Designing a minibinder against a bacterial acyl-CoA thioesterase

This site on a bacterial acyl-CoA thioesterase poses a mixed chemical problem. Small hydrophobic side chains sit among charged residues and exposed backbone groups, spread over strands and loops. A binder has to cover the nonpolar surface while leaving the polar groups with partners or access to water.

Target sequence: MSENISFETTIRVRYCEVDKMGVLHHSRYLAYFEIGRTEFLRTSGFSYREFEDARLYLVIVKVSCNYKYPIRYDDVVRVITTLKRMTPAKIEHTYEIWNEDKSILHAAGESTLACVDDTGTLQRIPDFLLNLSYPSPPKSGGD

Starting binder: DDLERAFERFKREVENTDDPAESYRLLERFIERLLEYVERNLDSDDDDRHKTIERILNRLLFFIVRNFDGDEGDEFFLYLHQIFNFFRRRRQ

Backbone model:
């Protein structure tokens, strides 16, 4: 089986992100997913300028999060963002949020993105996004 | 109108089944109804009918992206997106 392409983002939990019990608010997990996928896209050659020039936007169509262990103030977490599937219709990512030494899985989730124009009409994912240069897993053959 | 009611019925039927094959059958049936409606109204100058078609097509595209995860769903998306673009161009 071929491995999916992944990217790691490190985040330190800020005091303003936790409740008075020191626990990260559930909505912030989704923001951490967004940070991860945005950084992943940027390091993969994503051009925000080409998107702006085409008047296109990526929007969330579906997102889910399974909360396993609470994240607390001043924790350092590692967000592993994996490109599950990219087609002309959508972009699917999976997420895992681990503690710093990756011994505890805090959360897991998925998201589906679609492309819209400035009228809110669904468009195909453009070729410059479909052709991004993701870091490859170990090769099984040629270039 | 008749297309909007059919679309809402289609969505409820898909939401009420766990069987992917049934979901695709329902999608095919709705697409057939949609295409018949588009064909009947292709040359109409009735703005309300055209707005209904555009709204339903866009909503159907979102529904497919959200609810149909396989390669077949992507094929339906691409097909319908081409129809949507063709229909929008005729209105310009």
């Amino acid at each position: 089986m071929s491995e999916n392409i992944s990217f790691e983002t490190t985040i330190r939990v800020r005091y303003c992100e936790v409740d008075k019990m020191g626990v990260l608010h559930h909505s912030r997990y989704l923001a951490y997913f967004e940070i991860g996928r945005t950084e992943f896209l940027r390091t993969s050659g994503f051009s925000y300028r080409e998107f702006e020039d085409a008047r296109l936007y990526l929007v969330i169509v579906k997102v889910s999060c399974n909360y396993k262990y609470p994240i607390r103030y001043d924790d350092v977490v590692r967000v592993i963002t994996t490109l599950k599937r990219m087609t002309p219709a959508k972009i699917e990512h999976t997420y895992e949020i681990w503690n710093e030494d990756k011994s505890i899985l805090h959360a897991a989730g998925e998201s589906t993105l679609a492309c819209v124009d400035d009228t809110g009409t669904l468009q195909r994912i453009p070729d410059f996004l479909l052709n991004l240069s993701y870091p490859s897993p170990p090769k099984s053959g040629g270039d | 109108d008749d297309l909007e009611r059919a679309f809402e019925r289609f969505k409820r039927e898909v939401e009420n089944t766990d069987d992917p094959a049934e979901s695709y059958r329902l999608l095919e049936r709705f697409i057939e109804r949609l295409l018949e409606y588009v064909e009947r109204n292709l040359d109409s100058d009735d703005d309300d009918r055209h707005k209904t078609i555009e709204r339903i097509l866009n909503r159907l595209l979102f529904f497919i992206v959200r609810n149909f995860d396989g390669d077949e769903g992507d094929e339906f998306f691409l097909y319908l997106h081409q129809i949507f673009n063709f229909f929008r161009r005729r209105r310009q």

Nothing here is measured in a lab: the structures are predictions, and each effect is judged from the computed interface. The binder meets the target with helix 3, helix 4 and the loop between them. Each mutant is made from the baseline, the best design so far, and compared with it. Its changes carry forward only if it becomes the new baseline. Residues belong to the binder unless marked as the target's.

1. With F62->W + G70->Y, computed binding goes down. On helix 3, W62 lies against target V116 and L122 as F62 does, and loop position 70 still only grazes target R85. However, N58 loses its hydrogen bond to the target G120 backbone and its contact with target T121, while L61 leaves target L122. The larger ring may displace its neighbours, though the two changes cannot be separated.

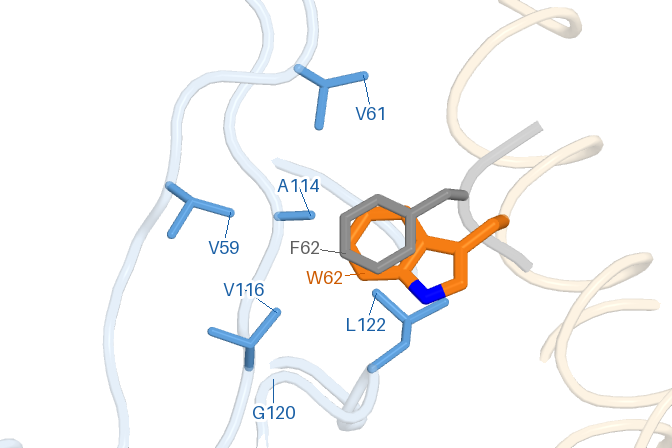
F62->W beside target V61, V116 and L122, with the old side chain gray, the new one orange and target residues blue. Throughout, dashed lines are the polar contacts of just the one model drawn; the text goes by what most predictions agree on, which may be fewer bonds.

2. F62->E gives a poorer predicted binder. Glutamate still touches target L122 but no longer target V116. Placing a charge against this nonpolar patch probably costs hydration with little in return.

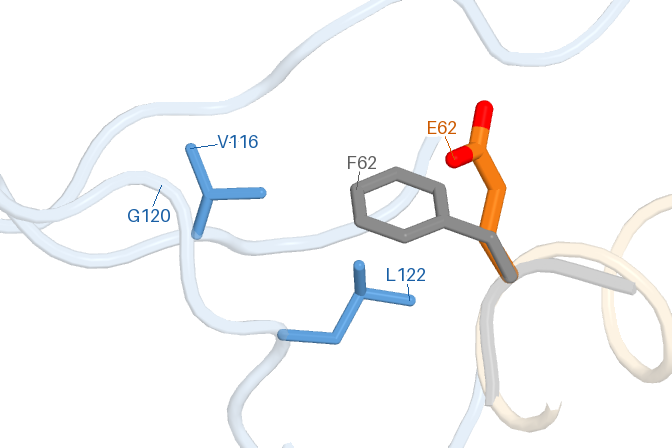
F62->E with target V116, G120 and L122.

3. With F68->V + H81->V, predicted affinity rises. Loop position 68 keeps its backbone hydrogen bond to target K90. On helix 4, V81 rests on target Q123 but gives up histidine's hydrogen bonds to that residue and the target L122 backbone. Meanwhile N85 gains a hydrogen bond to target Q123, R66 bonds to the target V61 backbone, and L78 reaches target R124. Smaller side chains may let the helices settle differently, but neither change is tested alone. Both enter the baseline.

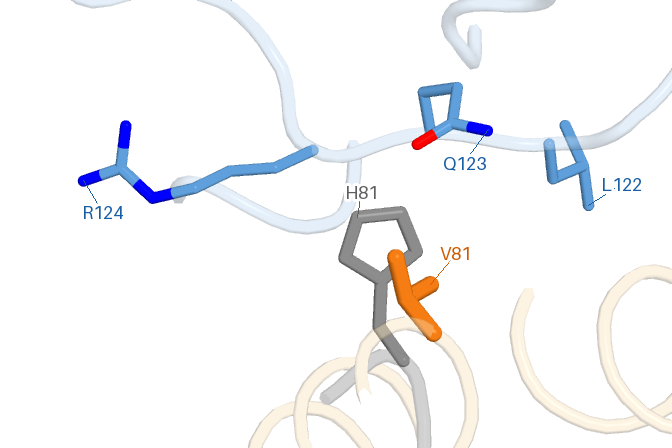
H81->V with target L122, Q123 and R124.

4. Predicted affinity falls with F62->M + G70->E. Methionine covers target V61 and L122 as the baseline's phenylalanine does, and E70 forms no lasting contact, even with nearby target R85. The contacts do not explain the drop, though losing glycine's flexibility could strain the loop.

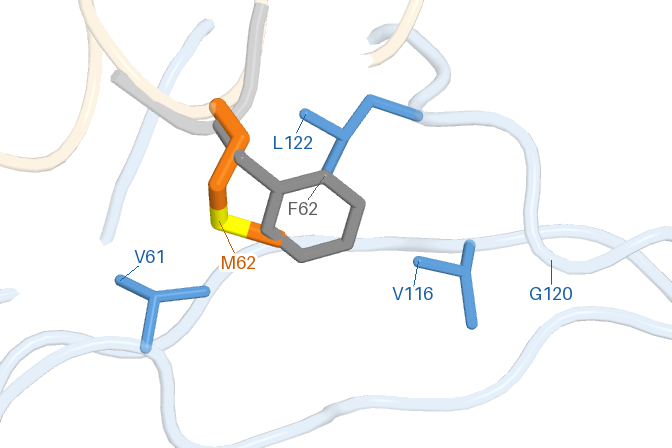
F62->M with target V61, V116 and L122.

5. G70->M + R88->L makes a poorer predicted binder. On helix 4, R88 forms a salt bridge with target D117 and a hydrogen bond with target T119, and leucine can make neither. M70 finds no steady partner, and D74 loses its salt bridge to target R85. The lost charge pairs are a plausible cause, with the loop change possibly contributing.

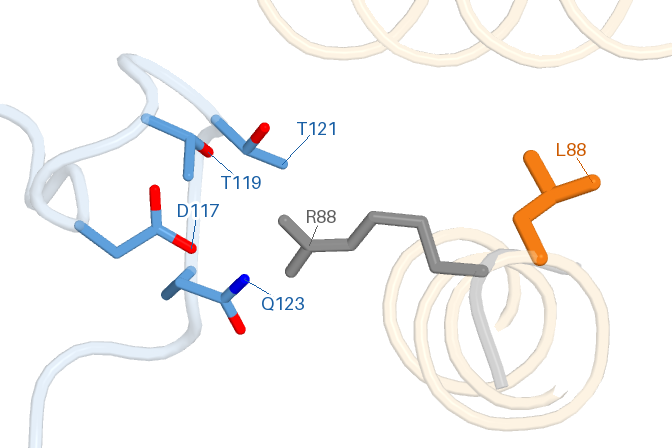
R88->L with target D117, T119 and T121.

6. F84->Y leaves computed binding about level. Either ring on helix 4 sits against target T121, and tyrosine adds a hydrogen bond to it. That bond may simply replace one with water. The baseline keeps F84.

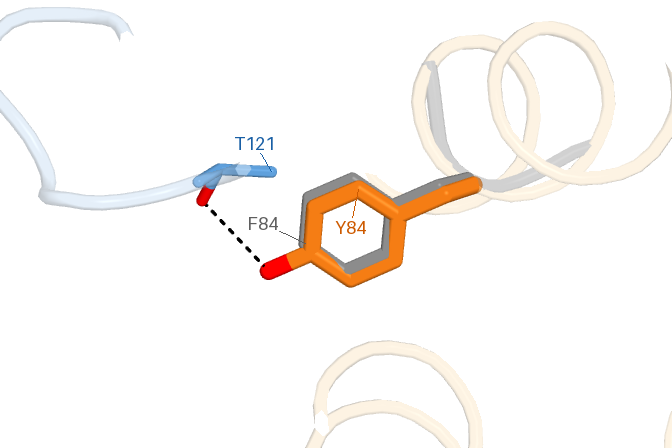
F84->Y with target T121.

7. With F77->I, predicted affinity holds roughly steady. From helix 4, F77 spans target A89, L122 and Q123, whereas isoleucine reaches only target A89. New packing may compensate: F62 meets target V116, V65 meets target L122, and L78 meets target A89.

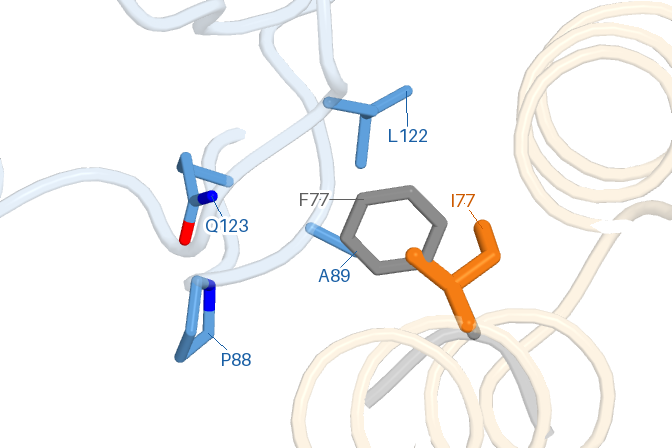
F77->I with target A89, L122 and Q123.

8. With F77->N, predicted affinity falls sharply. Asparagine hardly reaches target A89 and L122, although F62 and L78 gain the same contacts as in the isoleucine mutant. A short polar side chain seems a poor cover for this hydrophobic spot.

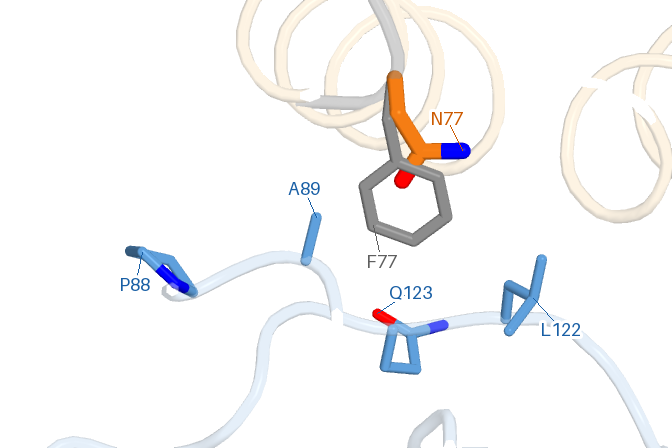
F77->N with target A89, L122 and Q123.

9. Computed binding goes down steeply with L78->Q + N85->L, both on helix 4. Q78 stays on target P88 but leaves target R124, and L85 cannot keep asparagine's hydrogen bond to target Q123. The salt bridge from D71 to target R85 also disappears. One change makes a packing residue polar and the other makes a hydrogen-bonding residue nonpolar, so either could be responsible.

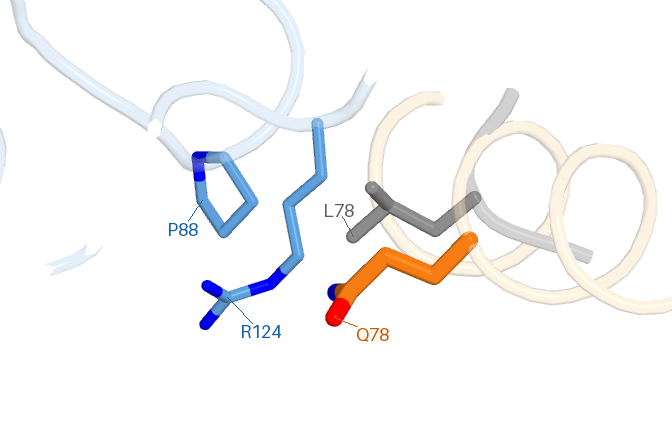
L78->Q with target P88 and R124.

10. F77->Y gives a comparable predicted binder. The ring still covers target A89 and L122, and tyrosine adds a hydrogen bond to the target Q123 backbone. A polar group appears acceptable here when it comes with a large nonpolar surface, but brings no clear gain.

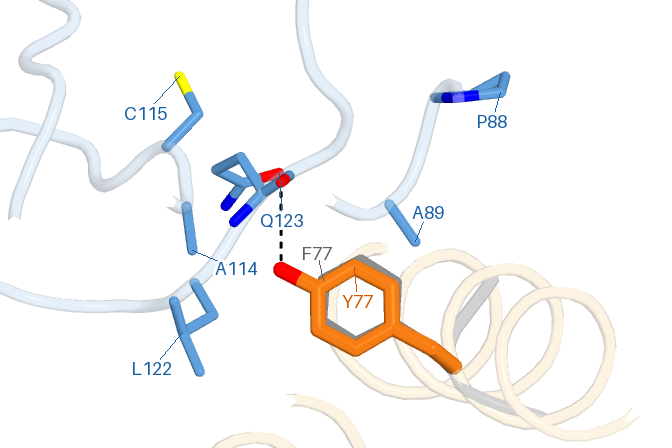
F77->Y with target A89, L122 and Q123.

11. F62->L + R66->Q makes a better predicted binder. L62 keeps the packing against target V61 and L122. Q66, also on helix 3, retains arginine's contact with target V61 and its backbone-mediated hydrogen bonds to target V61 and K62. No new contact explains the gain, and V65 and R88 even lose some. Removing a positive charge near target K62 may help, as may leucine's shape. Both changes join the baseline.

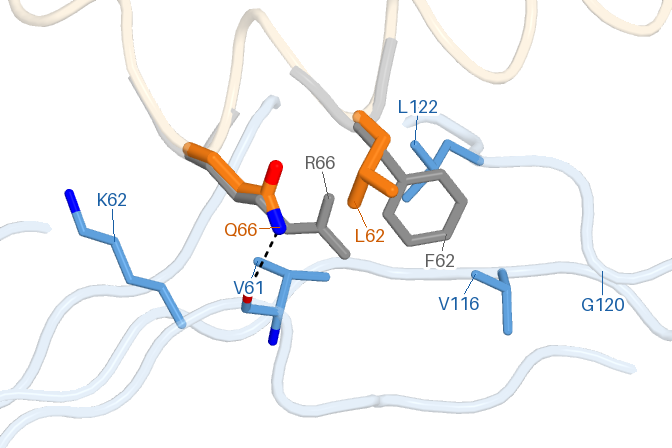
F62->L and R66->Q with target V61, K62 and L122.

12. With G70->Q + L78->F, computed binding goes far down. Q70 only brushes target R85, as glycine does. F78 keeps target R124 but loses target P88, and D74 comes away from target A89, despite new backbone hydrogen bonds from the binder's loop. The ring may fit poorly beside the target's proline, or the loop may need its glycine.

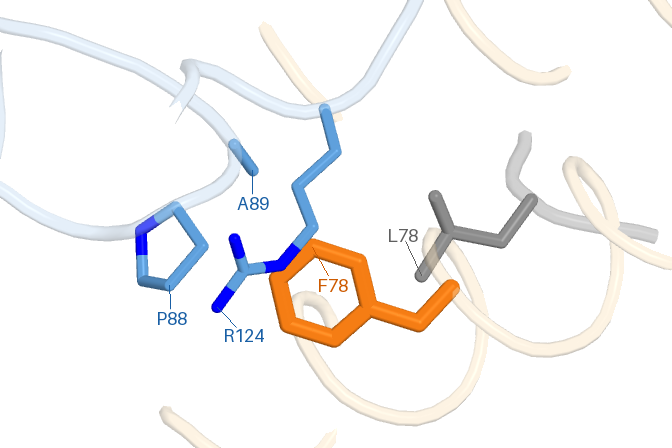
L78->F with target P88, A89 and R124.

13. Computed binding goes up with F84->I. Isoleucine lies against target T121 just as phenylalanine does, while L62 loses touch with target L122, so the contacts offer no clear reason. A compact branched side chain may fit the small threonine better than an aromatic ring. I84 enters the baseline.

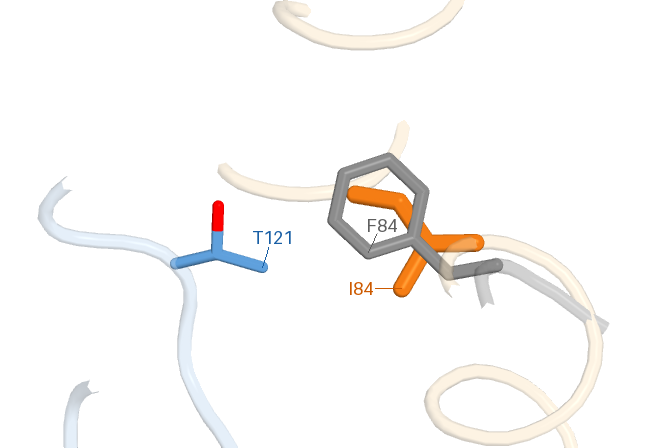
F84->I with target T121.

14. D69->L + R88->Y gives a much poorer predicted binder. In the loop, L69 removes a negative charge from beside target E92, but also the salt bridge to target K90. Y88 loses arginine's salt bridge to target D117 and hydrogen bond to target T121. R89 picks up target D117, while V65 loses its backbone bond to target K90. Breaking charge pairs at both ends of the interface probably drives the loss, in unknown shares.

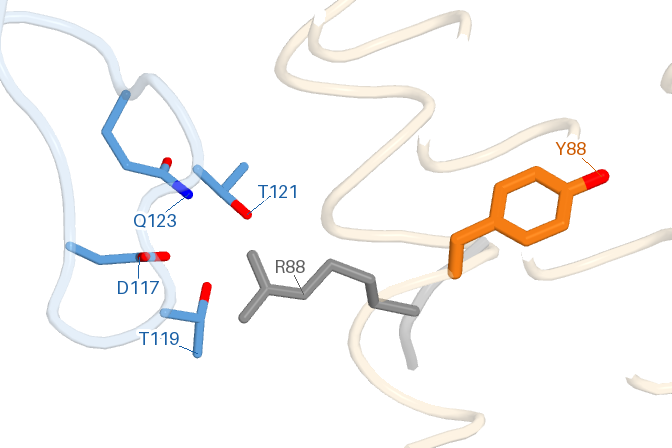
R88->Y with target D117, T119 and T121.

15. Predicted affinity barely moves with T17->A + D71->E. Loop position 17 has no steady target contact in either form. At the start of helix 4, E71 only skims target R85, where aspartate makes a salt bridge. That bridge appears dispensable, perhaps because D74 also pairs with target R85.

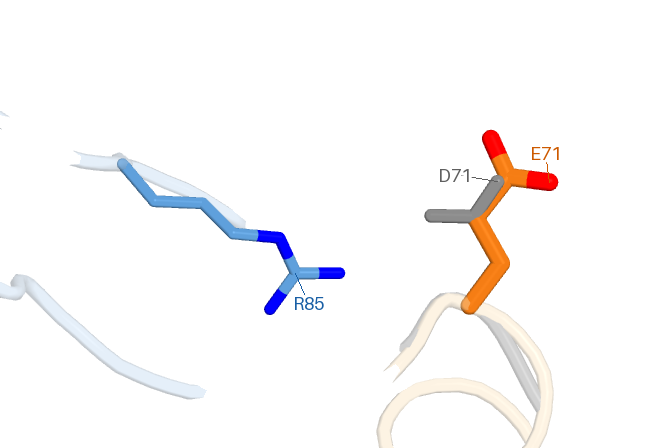
D71->E with target R85.

16. With F77->I + R88->D, predicted affinity falls a long way. I77 again reaches only target A89, D88 loses arginine's links to target D117 and T121, and N58 lets go of target G120, T121 and L122. Since F77->I alone is neutral on an earlier baseline, the charge reversal near target D117 is the likelier cause, though the changes may interact.

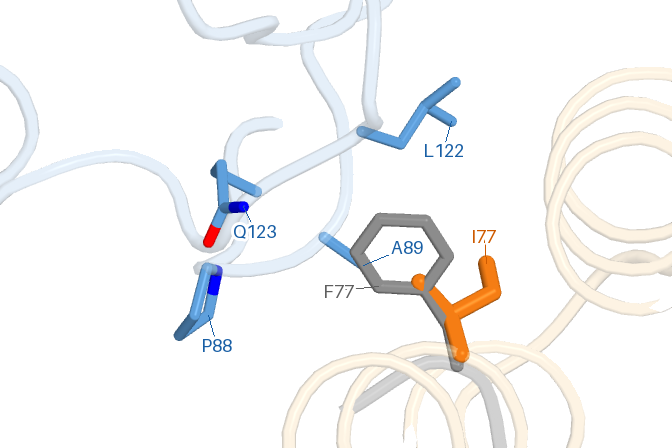
F77->I with target P88, A89, L122 and Q123.

17. Computed binding goes down with F77->M. Methionine keeps target A89 but loses target L122 and Q123. Isoleucine does the same without penalty in mutant 7, so those losses are not a sufficient explanation. The difference may lie with N58, which here trades its hydrogen bonds to the target G120 and L122 backbone for one to target T121.

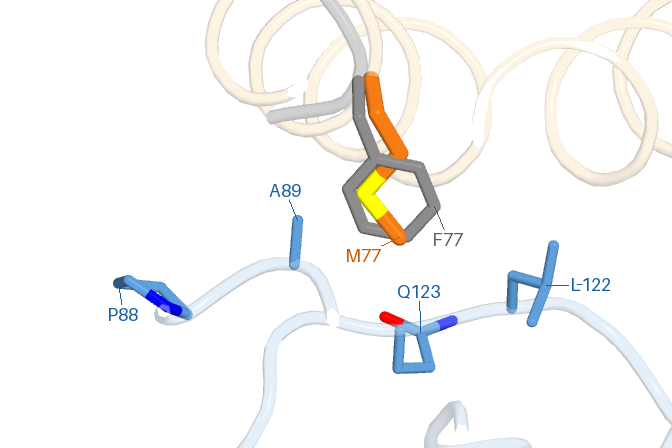
F77->M with target A89, L122 and Q123.

The best design overall is mutant 13, which carries F62->L + R66->Q + F68->V + H81->V + F84->I. It is a far better predicted binder than the start, and its interface is modelled with confidence.

Final binder: DDLERAFERFKREVENTDDPAESYRLLERFIERLLEYVERNLDSDDDDRHKTIERILNRLLLFIVQNVDGDEGDEFFLYLVQIINFFRRRRQ

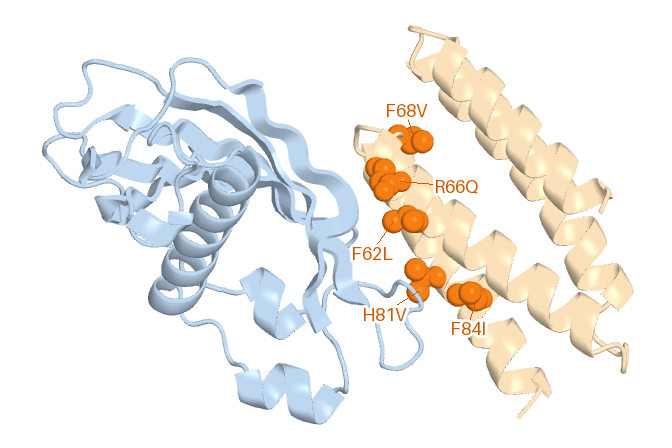
The final complex, with the target pale blue, the binder pale orange and side chains that differ from the start shown as orange spheres.

The predictions favor a hydrophobic centre built largely from compact side chains. L61 and L62 cover target L122 and V61 respectively, L78 lies on target P88 and R124, V81 on target Q123, and I84 on target T121. Of the retained changes, only I84 is shown to help alone; L62 arrives with Q66, and V81 with V68. Position 77, over target A89, accepts phenylalanine, tyrosine or isoleucine, while methionine does worse and asparagine much worse.

Around that centre, the predictions favor matched charges and hydrogen bonds: R88 with target D117, D69 with target K90, and D74 with target R85. The amides N58 and Q66 meet the target's backbone, and N85 meets target Q123. Extra hydrogen bonds from tyrosine at 77 or 84 bring no evident gain.

The predictions argue against an acid at 62 and a short polar residue at 77. Every mutant that replaces G70, L78 or R88 also has lower predicted affinity. Each of those carries a second change, so keeping these residues is prudent, though their individual contributions remain uncertain.